Residue replacements in a minibinder against a bacterial VOC domain-containing protein

Target, the VOC domain-containing protein: MDNLRVVFQTDRYDESVAFYSGVLGLDIADSWGEDGCRGCLFAWAGTLVEFFEGDWVESGTQLAMEVIDADAEHARLVAAGADPQDPADMPWGHRSVFIIDPHGNELNFFQILPKSPDS

Starting minibinder, 69 residues: EKRRRRFIIRLRKGGKWYMIIIEIIDDDDDDDYDDVKYVYVVDDDGDFYPVDVDDLRKFLSNFNNVRFV

Co-folded model of the target and the binder:
Amino acid sequence: MDNLRVVFQTDRYDESVAFYSGVLGLDIADSWGEDGCRGCLFAWAGTLVEFFEGDWVESGTQLAMEVIDADAEHARLVAAGADPQDPADMPWGHRSVFIIDPHGNELNFFQILPKSPDS
Amino acid sequence: EKRRRRFIIRLRKGGKWYMIIIEIIDDDDDDDYDDVKYVYVVDDDGDFYPVDVDDLRKFLSNFNNVRFV
């Protein structure tokens, strides 16, 4: 099956795997390699996210995932041991919870806020 | 009402931001799809680029860390 894949070369491989599998709760789709050159794939919303062990490379990438309830997502992340920013309403109509993964990528869990009901 | 979720990859190239938006729509009413994935690119000017597989691969060739596999 053809999928988009985003790749992060990181010197924080173990922390990244623990964060995506444990804190975010994503399934590991595949893993390979030996110490110093390990790789791991996570399935996320029809996309593959790869961490590859090596020298740290800035990704220039931010990821966002739509959630039903940003306040519930914030609580879930805190309960999982993370330190997300407080939920905040953005000018573009999202309520967002921002968190930095161990690689340094900004993640945005966002709830699309309903428009005012007119009827 | 439609059930959908979005996953967004924001990428920076050449002083511009681009968003690759993956939408999965639970379509059990009007359209004959089980899960529908819409993939499209939006630049920081807000322009929408409909893509097919070849266009997406060409777009992604501009980035080192994103590919269509």

The site was built mainly from target strands. The binder's first strand paired backbone to backbone with target G60 to E66, its C-terminal segment paired with target N3 to V7, and its side chains reached the target's W44 to T47 turn. All structures and outcomes here came from computational prediction of the interface, not from measurement.

The first candidate was R5E+R6L+N65S. Binder R5 had rested on target M65, R6 had paired with target E66, and N65 had hydrogen-bonded to target V7 and T61. The modelled interface deteriorated. The new residues kept all these interactions, leaving the cause unclear.

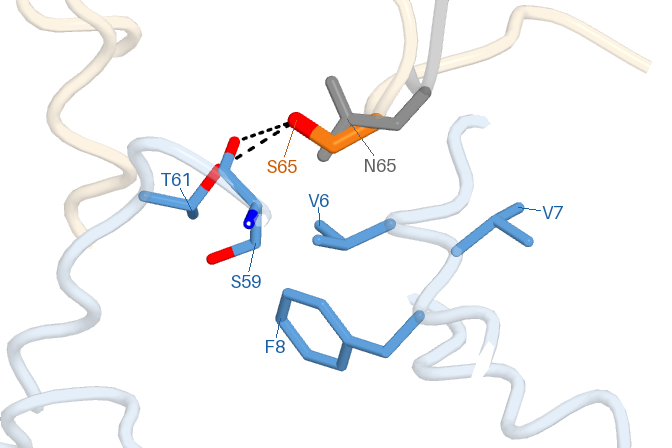
N65S near target V7, S59 and T61, with the old side chain gray, the new one orange and target residues blue. Each close-up shows one of several predicted models, with close polar atoms joined by dashes; the text goes by what most predictions agree on, which may be fewer bonds.

R6K+I22G+V66T changed the partner of target E66 and the side chains lying against target L4 and V6. Together they were expected to hurt. K6 preserved the backbone pairing, but G22 lost contact, T66 only grazed the target, and binder F7 lost part of its packing. Reduced hydrophobic support was the likely cause.

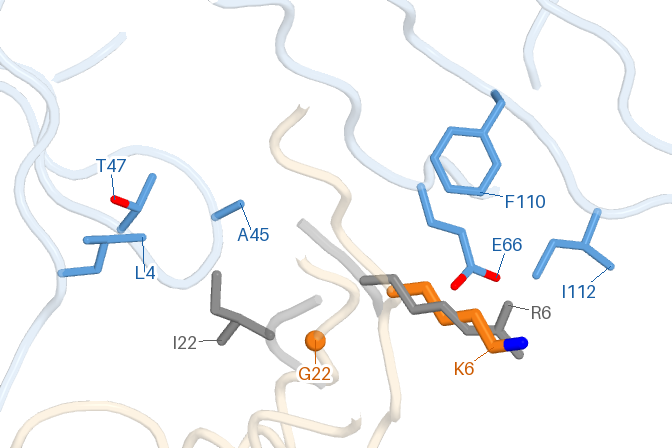
R6K and I22G with target L4, T47 and E66.

In I20L+K37R+F68L, the old I20 had brushed target L4, K37 had no steady partner, and F68 had covered target D2, N3 and L4. The modelled interface held level, so the starting design stayed. L20 and L68 both met target L4, while R37 hydrogen-bonded to the backbone of target D2 and G46, perhaps offsetting the lost ring.

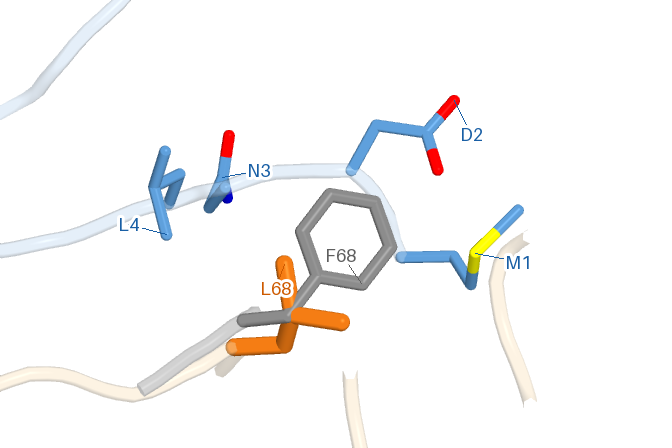
F68L beside target D2, N3 and L4.

Next came I8Y+R10L+W17N. I8 had touched target A64 and F110, while R10 and W17 had lain against target Q62. The modelled interface deteriorated. Y8 kept the same partners, but L10 lacked the arginine's side-chain hydrogen bond and N17 lost contact, suggesting that Q62 was less well held.

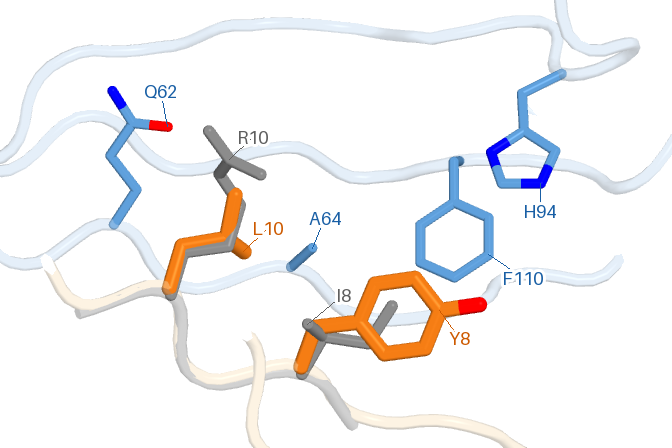
I8Y and R10L with target Q62, A64 and F110.

L11M+N65L+R67Q altered two neighbours of target T61 and an arginine close to the like-charged target R5. This set was expected to hurt. Although Q67 removed the charge pairing, M11 only skimmed T61 and L65 could not hydrogen-bond to it, which may have outweighed any relief.

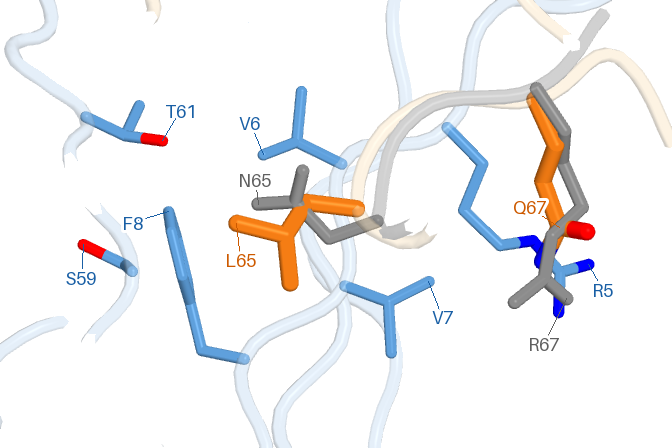
N65L and R67Q near target R5, V7 and T61.

K37R+D44P+F68L replaced two residues without steady target contacts, along with the ring over target D2 to L4. The modelled interface improved, and this became the best design so far. L68 touched target D2 and L4, while R37 and P44 had no steady partners. Elsewhere, binder R6 gained a salt bridge to target E66, and binder I22 reached target T47. Proline may have stiffened its loop, but the earlier K37R+F68L combination also carried I20L, so the proline's effect was not isolated.

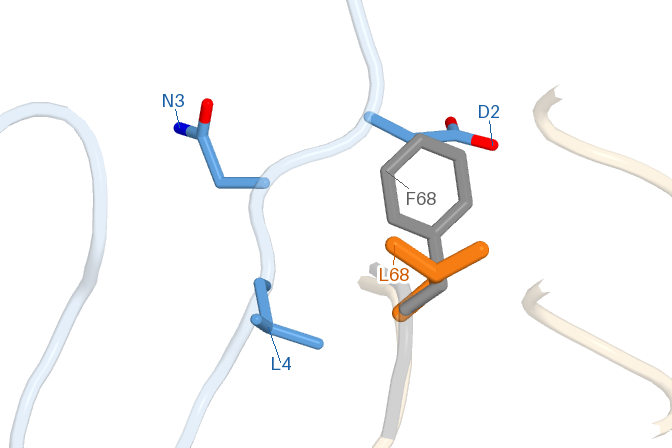
F68L with target residues D2 to L4.

On that background, D26R+R37Y+Y49R changed three strand residues, none in steady contact with the target. The combination was expected to help and was carried forward as the best design so far. Y37 settled against target M1 and G46, although binder R57 lost its salt bridge to target D2. The ring's packing was a plausible contributor, but R26 and R49, which made no steady contact, could have acted through charge or folding.

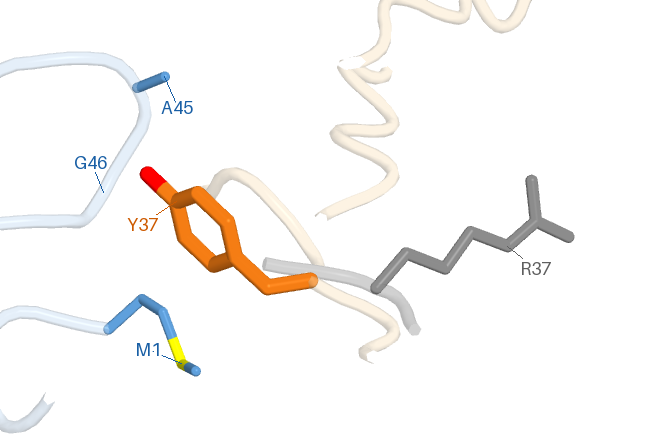
R37Y beside target M1, A45 and G46.

R4N+F7R+R10Q lay entirely in the first strand. R4 had grazed target E66, R10 had hydrogen-bonded to target Q62, and F7 had sat among target W44, A45, T47, L63, A64 and M65. The modelled interface deteriorated sharply. R7 retained only W44, A45 and M65, and Q10 lost the side-chain hydrogen bond. Placing a charge in a largely nonpolar pocket was probably costly.

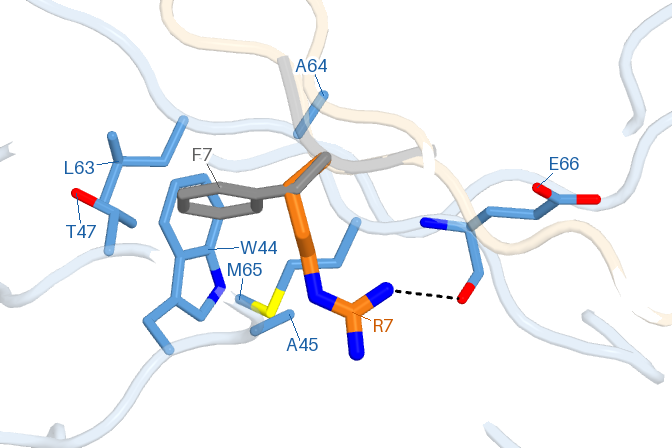
F7R among target W44, A45, T47, L63 and M65.

I20L+I24P+V69E replaced a light contact with target L4 and firmer ones with target A45 and R5. These replacements were expected to hurt. L20 and P24 had no steady partners, and E69 kept its backbone pairing with target N3 but left R5 despite the opposite charge. Proline may also have disturbed the binder's second strand.

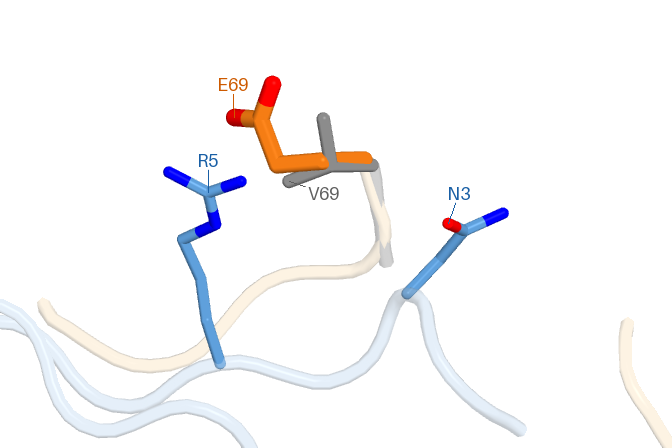
V69E near target N3 and R5.

Before R10N+I22N+Y37D, R10 had engaged target Q62, I22 target T47, and Y37 target M1 and G46. The modelled interface deteriorated greatly. N22 touched target L4 and hydrogen-bonded to T47, but N10 lost the side-chain bond to Q62 and D37 lost contact. Short polar groups apparently substituted poorly for the larger side chains.

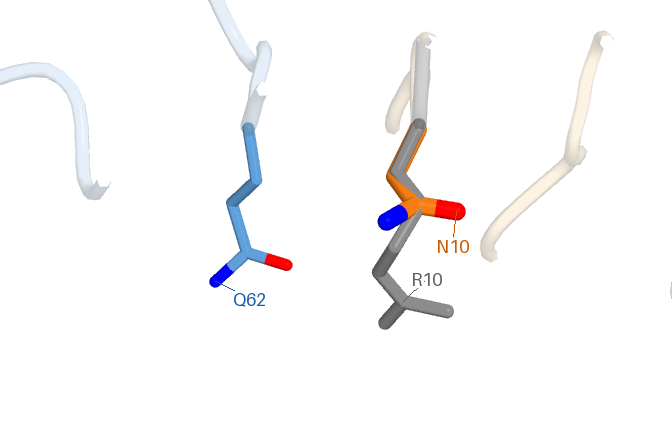
R10N beside target Q62.

F7L+I8M+P44D changed the pocket residue, its neighbour on target F110, and the loop proline, which had no steady partner. The set was expected to hurt considerably. M8 lay against target A64 and F110, but L7 reached only target T47 and M65. An underfilled pocket seemed likely, though removing the proline could have contributed.

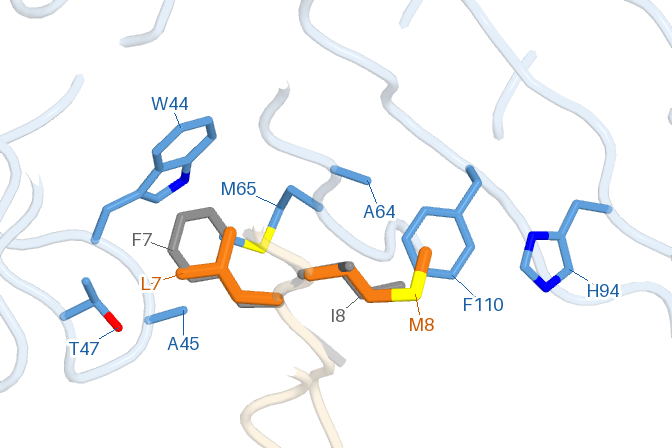
F7L and I8M with target W44, T47, M65 and F110.

In R5S+L11V+L60F, the original side chains had rested on target M65, T61 and L4, respectively. A large deterioration of the modelled interface followed. S5 shifted to target E66, V11 scarcely reached T61, and F60 stayed on L4. Shortening the two strand residues may have loosened the packing.

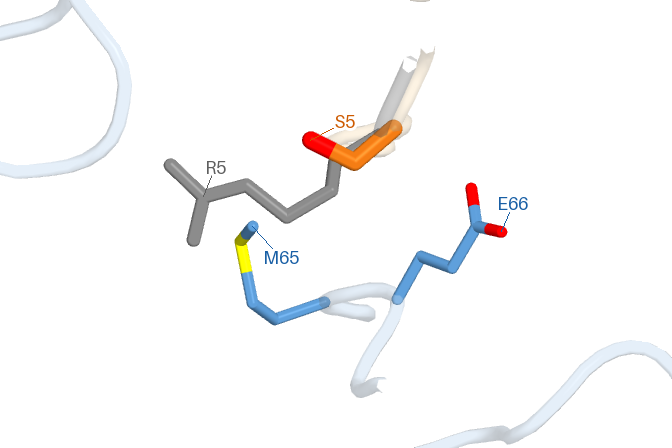
R5S near target M65 and E66.

R5Q+I20Q+R67A involved the arginine on target M65, the isoleucine brushing target L4, and the backbone partner of target R5. These changes were expected to hurt badly. Yet Q5 kept M65 and added target E66, Q20 lay on L4, and A67 stayed paired. The contacts did not explain the result.

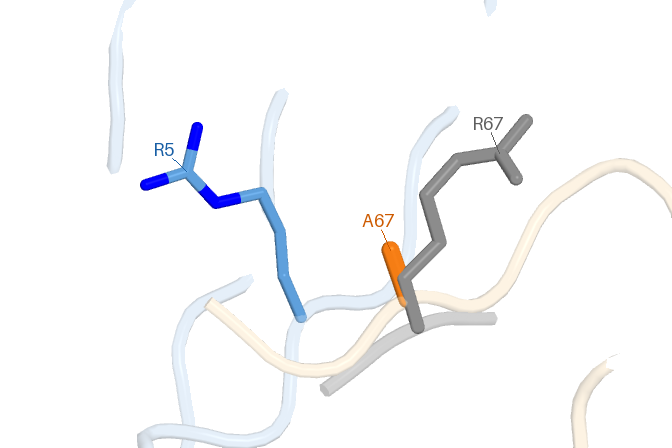
R67A beside target R5.

F7Y+Y37W+N65V changed the pocket ring, the ring on target M1 and G46, and the asparagine bonded to target V7 and T61. The modelled interface deteriorated. Y7 kept most pocket contacts, and W37 traded M1 for target A45. V65 met target F8 and S59 but kept only its backbone hydrogen bonding. Either the lost polar bonds or a hydroxyl in the pocket could have been responsible.

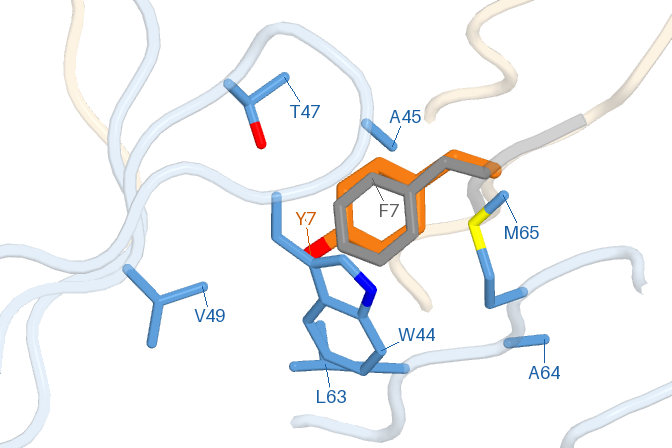
F7Y among target W44, T47, L63 and M65.

F7V+I8K+L68G replaced the side chains in the pocket, on target F110, and against target N3 and L4. It was expected to hurt severely. The binder could no longer be placed reliably, possibly because both pairing strands had lost hydrophobic anchors.

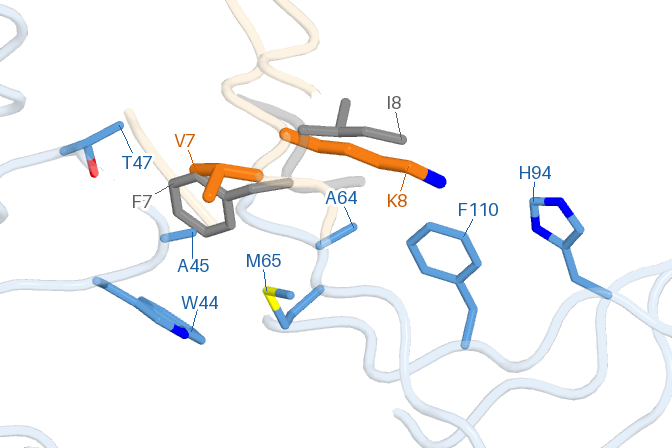
F7V and I8K, laid onto the earlier design's pose, near target W44, M65 and F110.

With R10T+W17L+V66S, the outgoing residues were the pair on target Q62 and the valine against target L4 and V6. The modelled interface deteriorated markedly. The binder's position was too uncertain to assign contacts, so weakened packing in both regions remained only a plausible explanation.

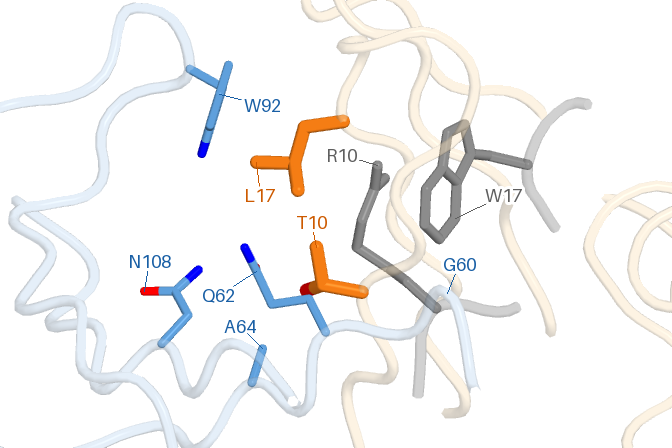
R10T and W17L with target G60, Q62 and A64.

The best design overall carried D26R+K37Y+D44P+Y49R+F68L, and its confidently modelled interface was much improved over the start: EKRRRRFIIRLRKGGKWYMIIIEIIRDDDDDDYDDVYYVYVVDPDGDFRPVDVDDLRKFLSNFNNVRLV

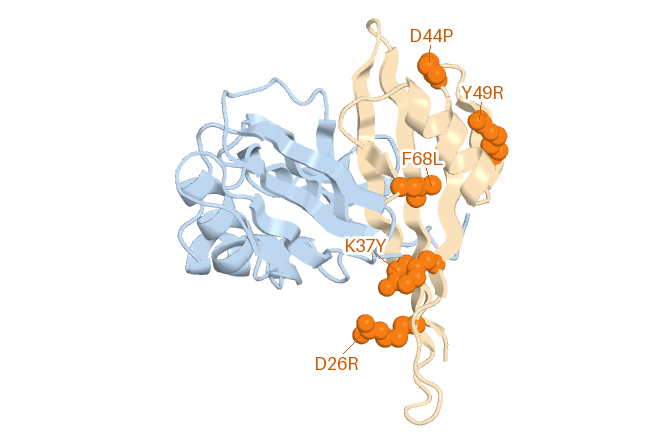
The final complex, with the target pale blue, the binder pale orange and side chains that differ from the start as orange spheres.

The predictions favored a binder that paired with both target strands, through binder positions 6, 8, 10 and 12 on one side and 65, 67 and 69 on the other. Within the binder, they favored phenylalanine at 7 for the pocket by target W44 and M65, arginine at 10 and tryptophan at 17 around target Q62, and asparagine at 65 for target V7 and T61. Hydrophobic side chains at binder positions 8, 11, 22, 24, 66, 68 and 69 supplied the surrounding packing, while tyrosine at 37 and proline at 44 accompanied the gains. The predictions disfavored a small or charged residue at 7, shorter residues at 5 and 10, proline in the second strand, and glycine or polar groups in place of the hydrophobic contacts. Because replacements always came in groups, each preference for a single position remained an inference.